The site on this AraC-like protein from Gammaproteobacteria posed a problem of nonpolar recognition. Its leucine-rich helical surface lay beside aromatic and aliphatic residues from strands and loops, with a few charged side chains nearby. A 65-residue minibinder had to cover these water-shunning groups while accommodating the charges. All structures and binding outcomes described here were computed, not measured.

Target sequence: MSSIGQDPALRTQIPLLTALPRPVYARVESLARGSWTPWHSHPWAQLSYAITGVLSVRTRAGSFIAPPQSAVWIPAGLEHEVRSSAQAEMRSLYLDDSVVTGDTSRCRVLEVSLLLRELIRLFTSFPHDYDEAGR

Starting binder sequence: MYSSRKSARGAAAAIAFVLFNPGATKESYLEKLAKYYPPETREEIEEVLEEVDEYLEEKYGEKFF

The starting binder met the target mainly through helices 1 and 3 and its terminal loops. It served as the first reference, meaning the best design so far, on which each step's mutations were made and against which they were judged.

After p.Ala11Tyr and p.Ala14Phe in step 1, the binder was predicted to bind much more loosely. In helix 1, Ala11 had rested against target Leu122 and Phe123, and Ala14 against target Leu119. The variant could not be placed reliably. Two aromatic rings may have been too large for a face that approached the target so closely.

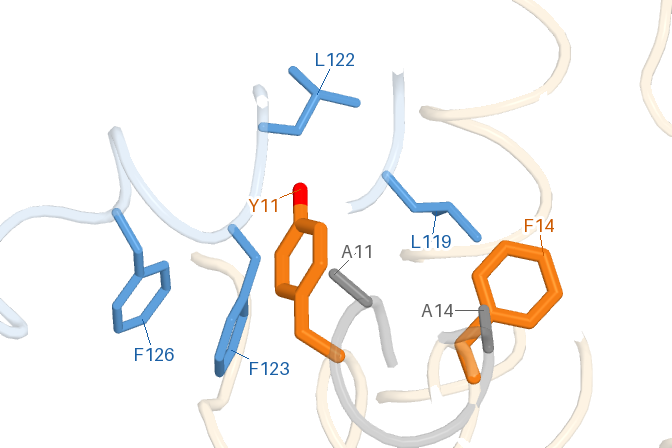
Binder p.Ala11Tyr and p.Ala14Phe near target Leu119, Leu122, Phe123 and Phe126, with old side chains gray, new ones orange and target residues blue. The close-ups each come from a single predicted structure, whose polar contacts are dashed; the text goes by what most predictions agree on, which may be fewer bonds.

Judged against the reference, p.Ala11Phe, p.Ala12Ile and p.Leu19Phe in step 2 conferred diminished predicted binding. Phe11 kept target Phe123 but exchanged Leu122 for Leu119 and Phe126, while Ile12 kept target Val24 and exchanged Phe123 for Val99. Phe19 added target Trp73, Leu110 and Leu116 to its existing partner, Leu47. However, the binder shifted, and its Ile15 and Leu49 lost target Ile120 and Leu119, respectively. The added bulk appeared to gain contacts by disturbing established ones.

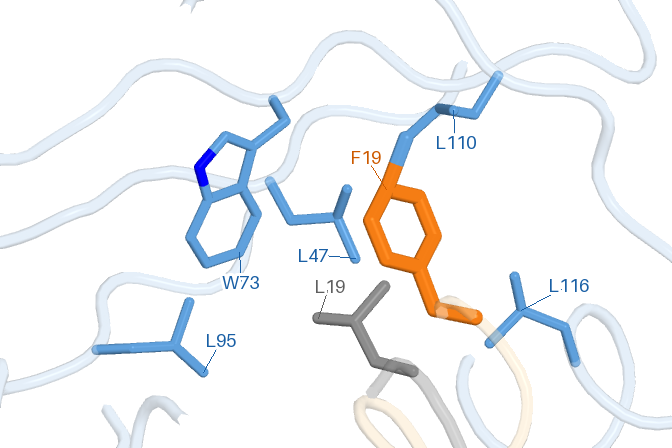
Binder p.Leu19Phe among target Leu47, Trp73, Leu95, Leu110 and Leu116.

In step 3, the predicted affinity of the p.Arg5Lys, p.Leu19Arg and p.Leu49Lys variant came out far behind the reference, with no dependable binding geometry. Binder Arg5 had only grazed target Asp129, whereas Leu19 had contacted target Leu47, and Leu49 in helix 3 had covered target Leu115 and Leu119. Replacing those two leucines with cations probably demanded costly dehydration against nonpolar partners.

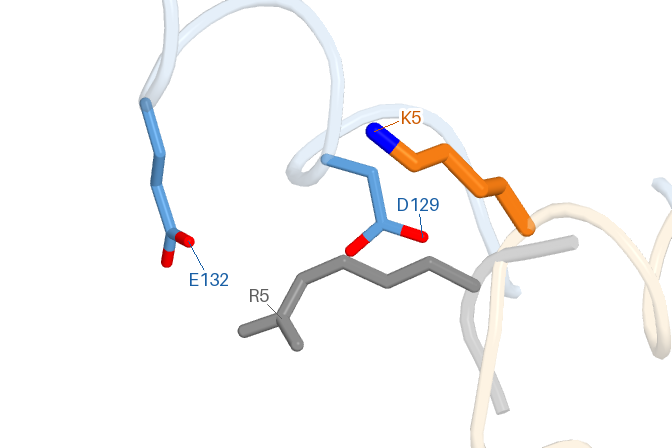
Binder p.Arg5Lys overlaid on the reference pose, near target Asp129 and Glu132.

Computationally, the binder carrying p.Ala16Trp and p.Phe64Trp in step 4 bound unfavorably compared with the reference. Where Ala16 had scarcely reached target Val99, Trp16 hydrogen-bonded to its backbone and lay against Val99 and Thr101. Trp64, in the C-terminal loop, added target Leu114 to Leu115. Meanwhile, binder Tyr2 and Ala11 lost target Leu122, and binder Leu49 lost target Leu115. These losses may have outweighed the local gains.

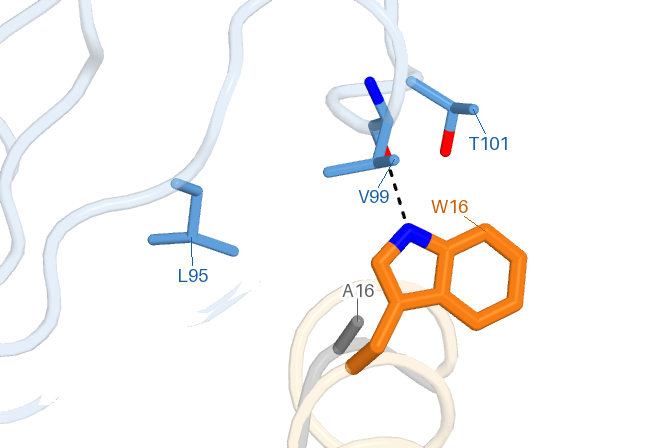
Binder p.Ala16Trp beside target Leu95, Val99 and Thr101.

Predicted affinity after p.Ser7Trp and p.Val48Asn in step 5 stood far below that of the reference. Ser7, in the binder's N-terminal loop, had contacted target Phe126, and Val48 in helix 3 had lightly touched target Leu119 and Leu122. No convincing complex emerged. Crowding by the indole or a polar amide beside leucines could each have contributed.

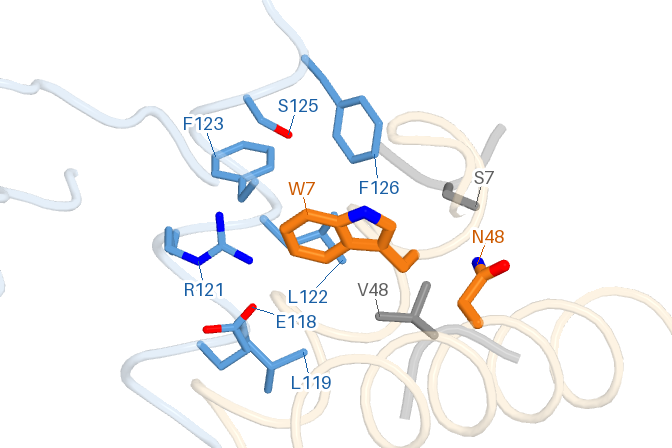
Binder p.Ser7Trp and p.Val48Asn overlaid on the reference pose, near target Leu119, Leu122 and Phe126.

After p.Ile15Tyr and p.Val18Met in step 6, the binder was expected to bind much more weakly, and its placement was uncertain. Ile15 had engaged target Leu119, Ile120 and Phe123, and Val18 had engaged target Leu115, Leu116 and Leu119. These compact, branched side chains sat centrally in helix 1, where a phenol and a longer thioether may have lacked room.

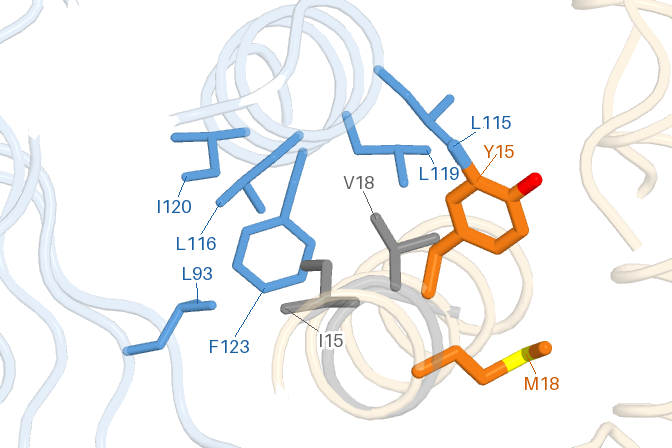
Binder p.Ile15Tyr and p.Val18Met near target Leu115, Leu116, Leu119, Ile120 and Phe123.

Relative to the reference, p.Met1Asn and p.Ala12Gly in step 7 conferred improved predicted binding, and both were carried forward. Position 1 had no persistent target partner before or after. Gly12 only brushed target Val24 and Phe123, against which Ala12 had packed. Elsewhere, binder Tyr60 gained a hydrogen bond to target Arg117, and binder Val52 lost target Leu115. Removing the methyl group may have let helix 1 settle more comfortably, although neither mutation was tested alone.

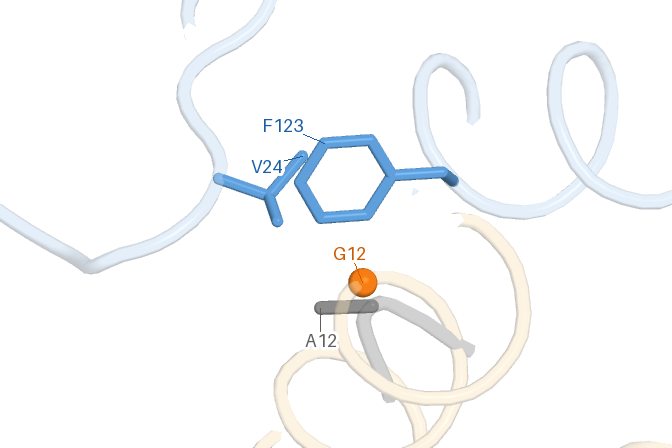
Binder p.Ala12Gly opposite target Val24 and Phe123.

In step 8, the modelled affinity of the p.Phe20Tyr, p.Leu56Met and p.Phe64Leu variant fell well behind the reference. Binder Phe20 had nestled among target Trp73, Val100, Thr101 and Thr104. Binder Leu56 had contacted target Leu114, Leu115 and Glu118, and Phe64 had also covered Leu115. The variant lacked a trustworthy pose, leaving open whether the added hydroxyl or altered packing around target Leu115 mattered more.

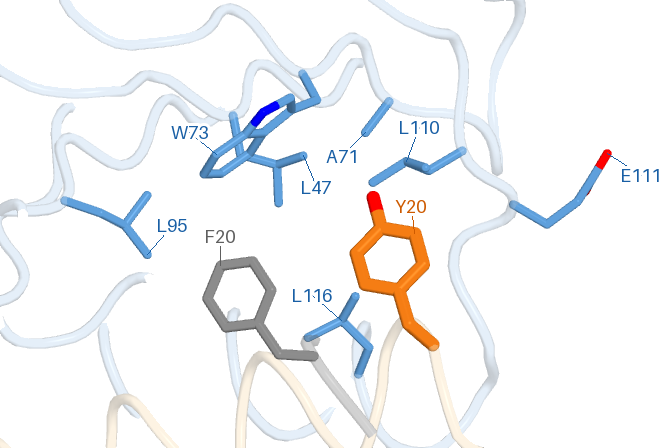
Binder p.Phe20Tyr overlaid on the reference pose, with target Leu47, Trp73, Leu95, Leu110 and Leu116.

Computationally, the binder carrying p.Arg5Leu, p.Gly12Val and p.Tyr55Glu in step 9 bound far less favorably than the reference. Position 5 moved from target Asp131 to Tyr130, and Val12 pressed against target Pro23, Val24 and Phe123. In helix 3, Glu55 brought a negative charge close to target Glu118, where the tyrosine had packed. Binder Lys59 gained a salt bridge to Glu118, but repulsion between the carboxylates and renewed bulk at position 12 plausibly outweighed it.

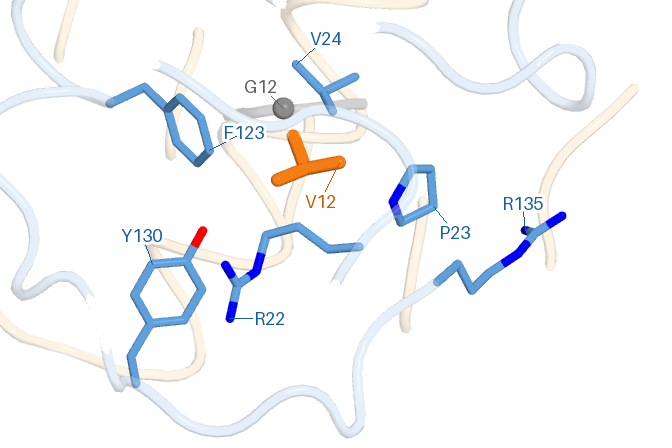
Binder p.Gly12Val near target Pro23, Val24 and Phe123.

Predicted affinity after p.Ala8Val and p.Phe20Ile in step 10 stood below that of the reference. Val8 kept target Phe126 and added Tyr130. Ile20, however, gave up the packing around target Trp73 and only skimmed Val99 and Thr101. Binder Tyr60 also lost its hydrogen bond to target Arg117. The shorter isoleucine seemed unable to fill the space occupied by the phenyl ring.

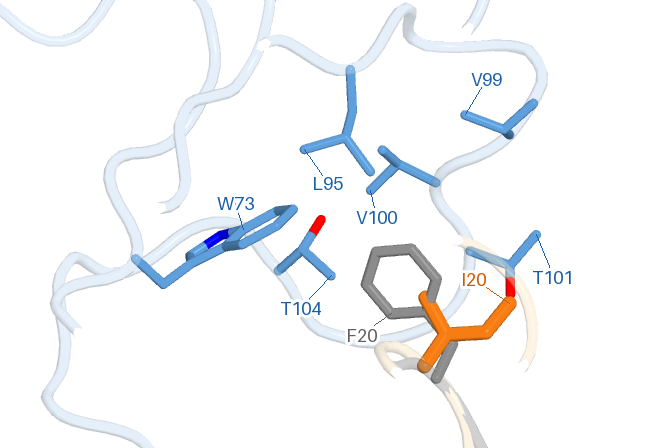
Binder p.Phe20Ile near target Trp73, Leu95, Val99, Val100, Thr101 and Thr104.

After p.Tyr2His and p.Ala14Asp in step 11, the binder was predicted to bind far more loosely, without a well-defined pose. Binder Tyr2 had no lasting target contact in this reference, whereas Ala14 faced target Leu119. The aspartate was the likelier liability, since a leucine offers nothing to replace the water around a carboxylate.

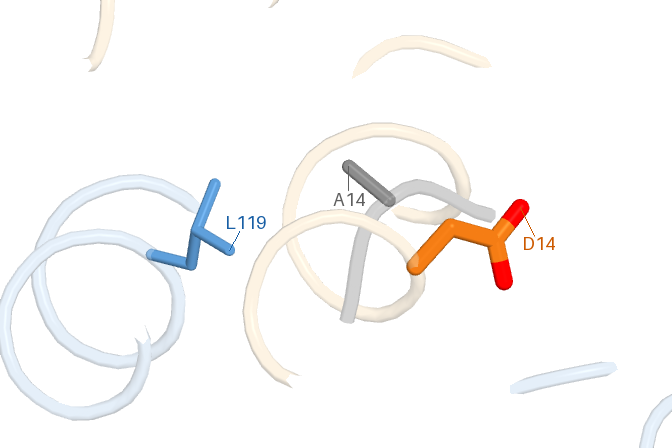
Binder p.Ala14Asp overlaid on the reference pose, opposite target Leu119.

Judged against the reference, p.Lys6Ile and p.Ser7Thr in step 12 improved computed binding, and the variant became the new reference. Lys6 had lacked a regular partner, but Ile6 packed against target Leu122. Thr7 touched target Phe126 more lightly than the serine had. Binder Tyr2 gained a hydrogen bond to target Glu118, and binder Phe20 gained target Leu95. Extra nonpolar coverage from the N-terminal loop offered a plausible, though not isolated, explanation.

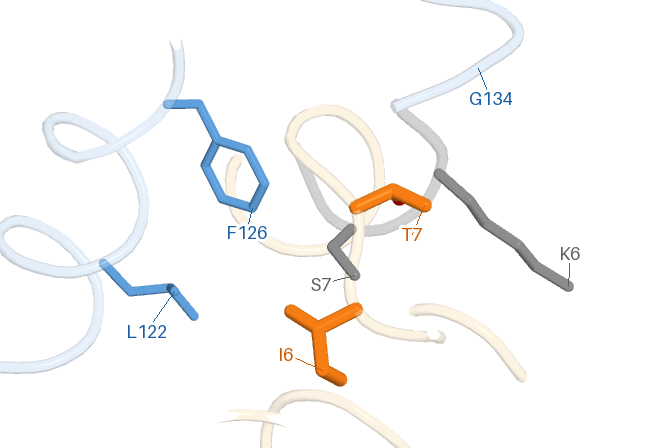
Binder p.Lys6Ile and p.Ser7Thr beside target Leu122, Phe126 and Gly134.

In step 13, the predicted affinity of the p.Arg9Leu and p.Tyr55Glu variant came out far behind the reference, and no reliable complex formed in the model. Binder Arg9 had been marginally in contact with target Glu132, and Tyr55 had lain against target Glu118. The pair removed a positive charge near one glutamate and added a negative charge near another, probably worsening the electrostatic match.

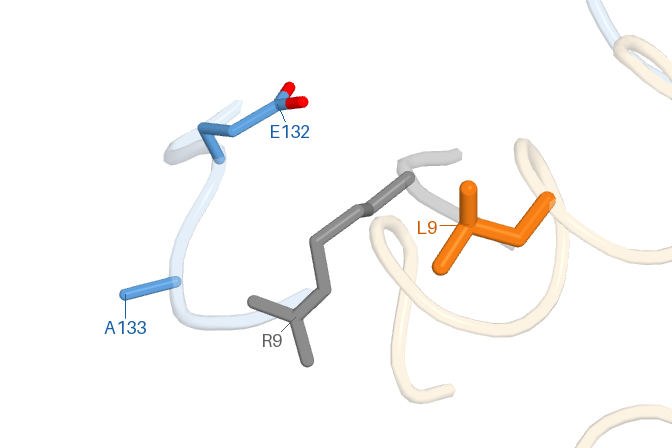
Binder p.Arg9Leu overlaid on the reference pose, near target Glu132 and Ala133.

Computationally, the binder carrying p.Arg5Lys, p.Ile15Val and p.Phe17Ile in step 14 bound favorably compared with the reference, and all three were retained. Positions 5 and 17 had no consistent target contacts in either design. Val15 kept target Leu119 and Ile120 but relinquished Leu93 and Phe123, while binder Leu19 gained target Leu116. A smaller residue at position 15 may have eased the seating of helix 1, but the contacts did not clearly explain the gain. The tolerance of Lys5 here further implicated the leucine replacements in step 3.

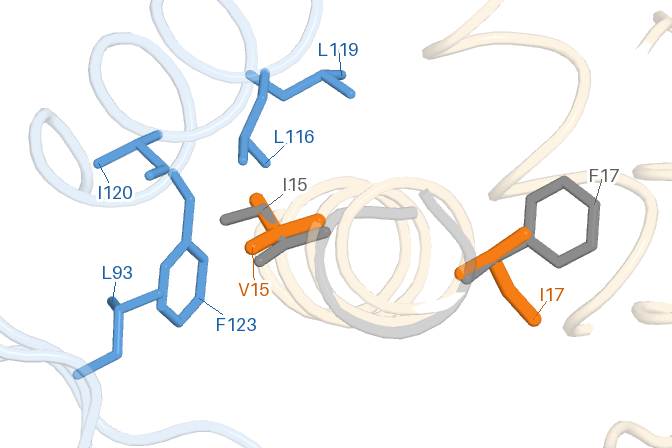
Binder p.Ile15Val and p.Phe17Ile with target Leu93, Leu116, Leu119, Ile120 and Phe123.

Expected affinity after p.Ala8Leu, p.Arg9Leu and p.Leu19Phe in step 15 stood far below that of the reference. Leu8 added target Phe123 to Phe126 and Tyr130, and Phe19 added target Leu110 to Leu47 and Leu116. Leu9 left target Glu132 and Arg135 for Arg22. Binder Ala11 lost target Leu122, and binder Ala16 lost target Val99. As in step 2, larger side chains may have displaced their neighbors, here compounded by the loss of charge at position 9.

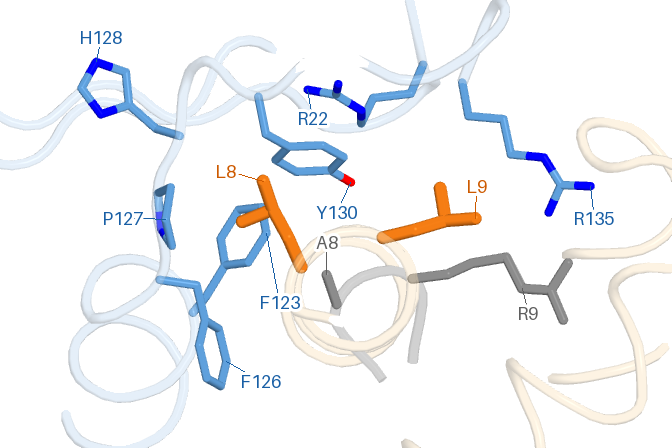
Binder p.Ala8Leu and p.Arg9Leu near target Arg22, Phe123, Phe126, Tyr130 and Arg135.

After p.Arg9Lys, p.Lys59Arg and p.Phe65Ile in step 16, the binder was predicted to bind about as before, and the reference was kept. Lys9 retained target Glu132 but not Arg135, position 59 remained without a stable partner, and the terminal Ile65 took over the phenylalanine's contact with target Leu115. Each mutation preserved charge or nonpolar character, which may explain the even result.

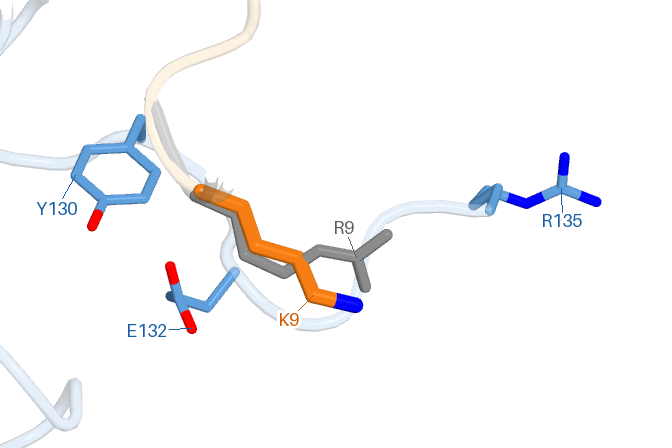
Binder p.Arg9Lys near target Tyr130, Glu132 and Arg135.

Set against the reference, p.Arg9Phe, p.Val15Tyr and p.Tyr37Arg in step 17 conferred greatly diminished predicted binding, with no credible placement. Binder Arg9 had contacted target Glu132 and Arg135, Val15 had met target Leu119 and Ile120, and the loop residue Tyr37 had just reached target Val99. The result echoed earlier variants with Tyr15 or an uncharged residue 9, without separating their effects.

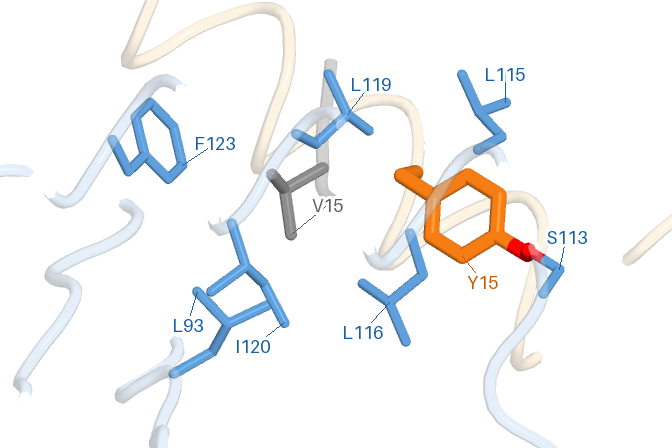
Binder p.Val15Tyr among target Leu93, Leu115, Leu116, Leu119, Ile120 and Phe123.

The best design overall was that of step 14, carrying p.Met1Asn, p.Arg5Lys, p.Lys6Ile, p.Ser7Thr, p.Ala12Gly, p.Ile15Val and p.Phe17Ile. It was predicted to bind far better than the starting binder, through a confidently modelled interface.

Final binder sequence: NYSSKITARGAGAAVAIVLFNPGATKESYLEKLAKYYPPETREEIEEVLEEVDEYLEEKYGEKFF

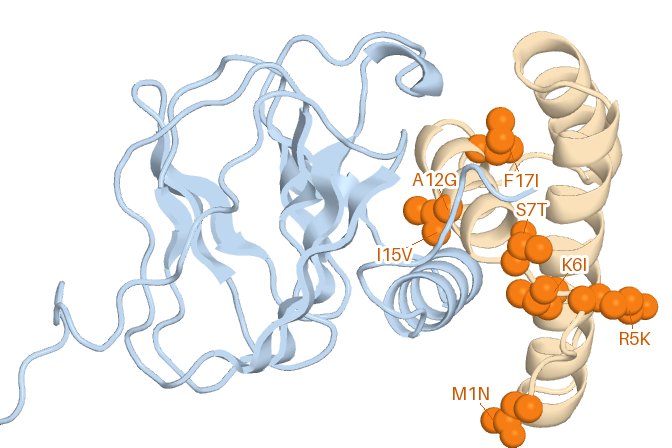
The whole final complex, with the target pale blue, the binder pale orange and side chains that differ from the start as orange spheres.

Because mutations were always combined, the preferences at single positions remained inferences. The predictions favored a low-profile nonpolar face on binder helix 1, with Ala11, Ala14, Val15 and Val18 covering the target stretch from Leu115 to Phe123, flanked by Ala8 and Gly12. They favored binder Leu19 against target Leu47 and Leu116, and the phenyl ring of binder Phe20 near target Trp73, Leu95 and Val100. At the periphery, they supported binder Ile6 over target Leu122 and Phe126, and arginine or lysine at position 9 near target Glu132. Binder Leu49, Val52, Tyr55 and Leu56 supplied uncharged packing around target Leu115, Glu118 and Leu119, supported by nonpolar C-terminal residues. The predictions disfavored extra bulk on the contact face of helix 1, charges at binder positions 14, 19 and 49, and a carboxylate facing target Glu118. Overall, they favored a close fit of modest side chains over larger ones that merely touched more of the target.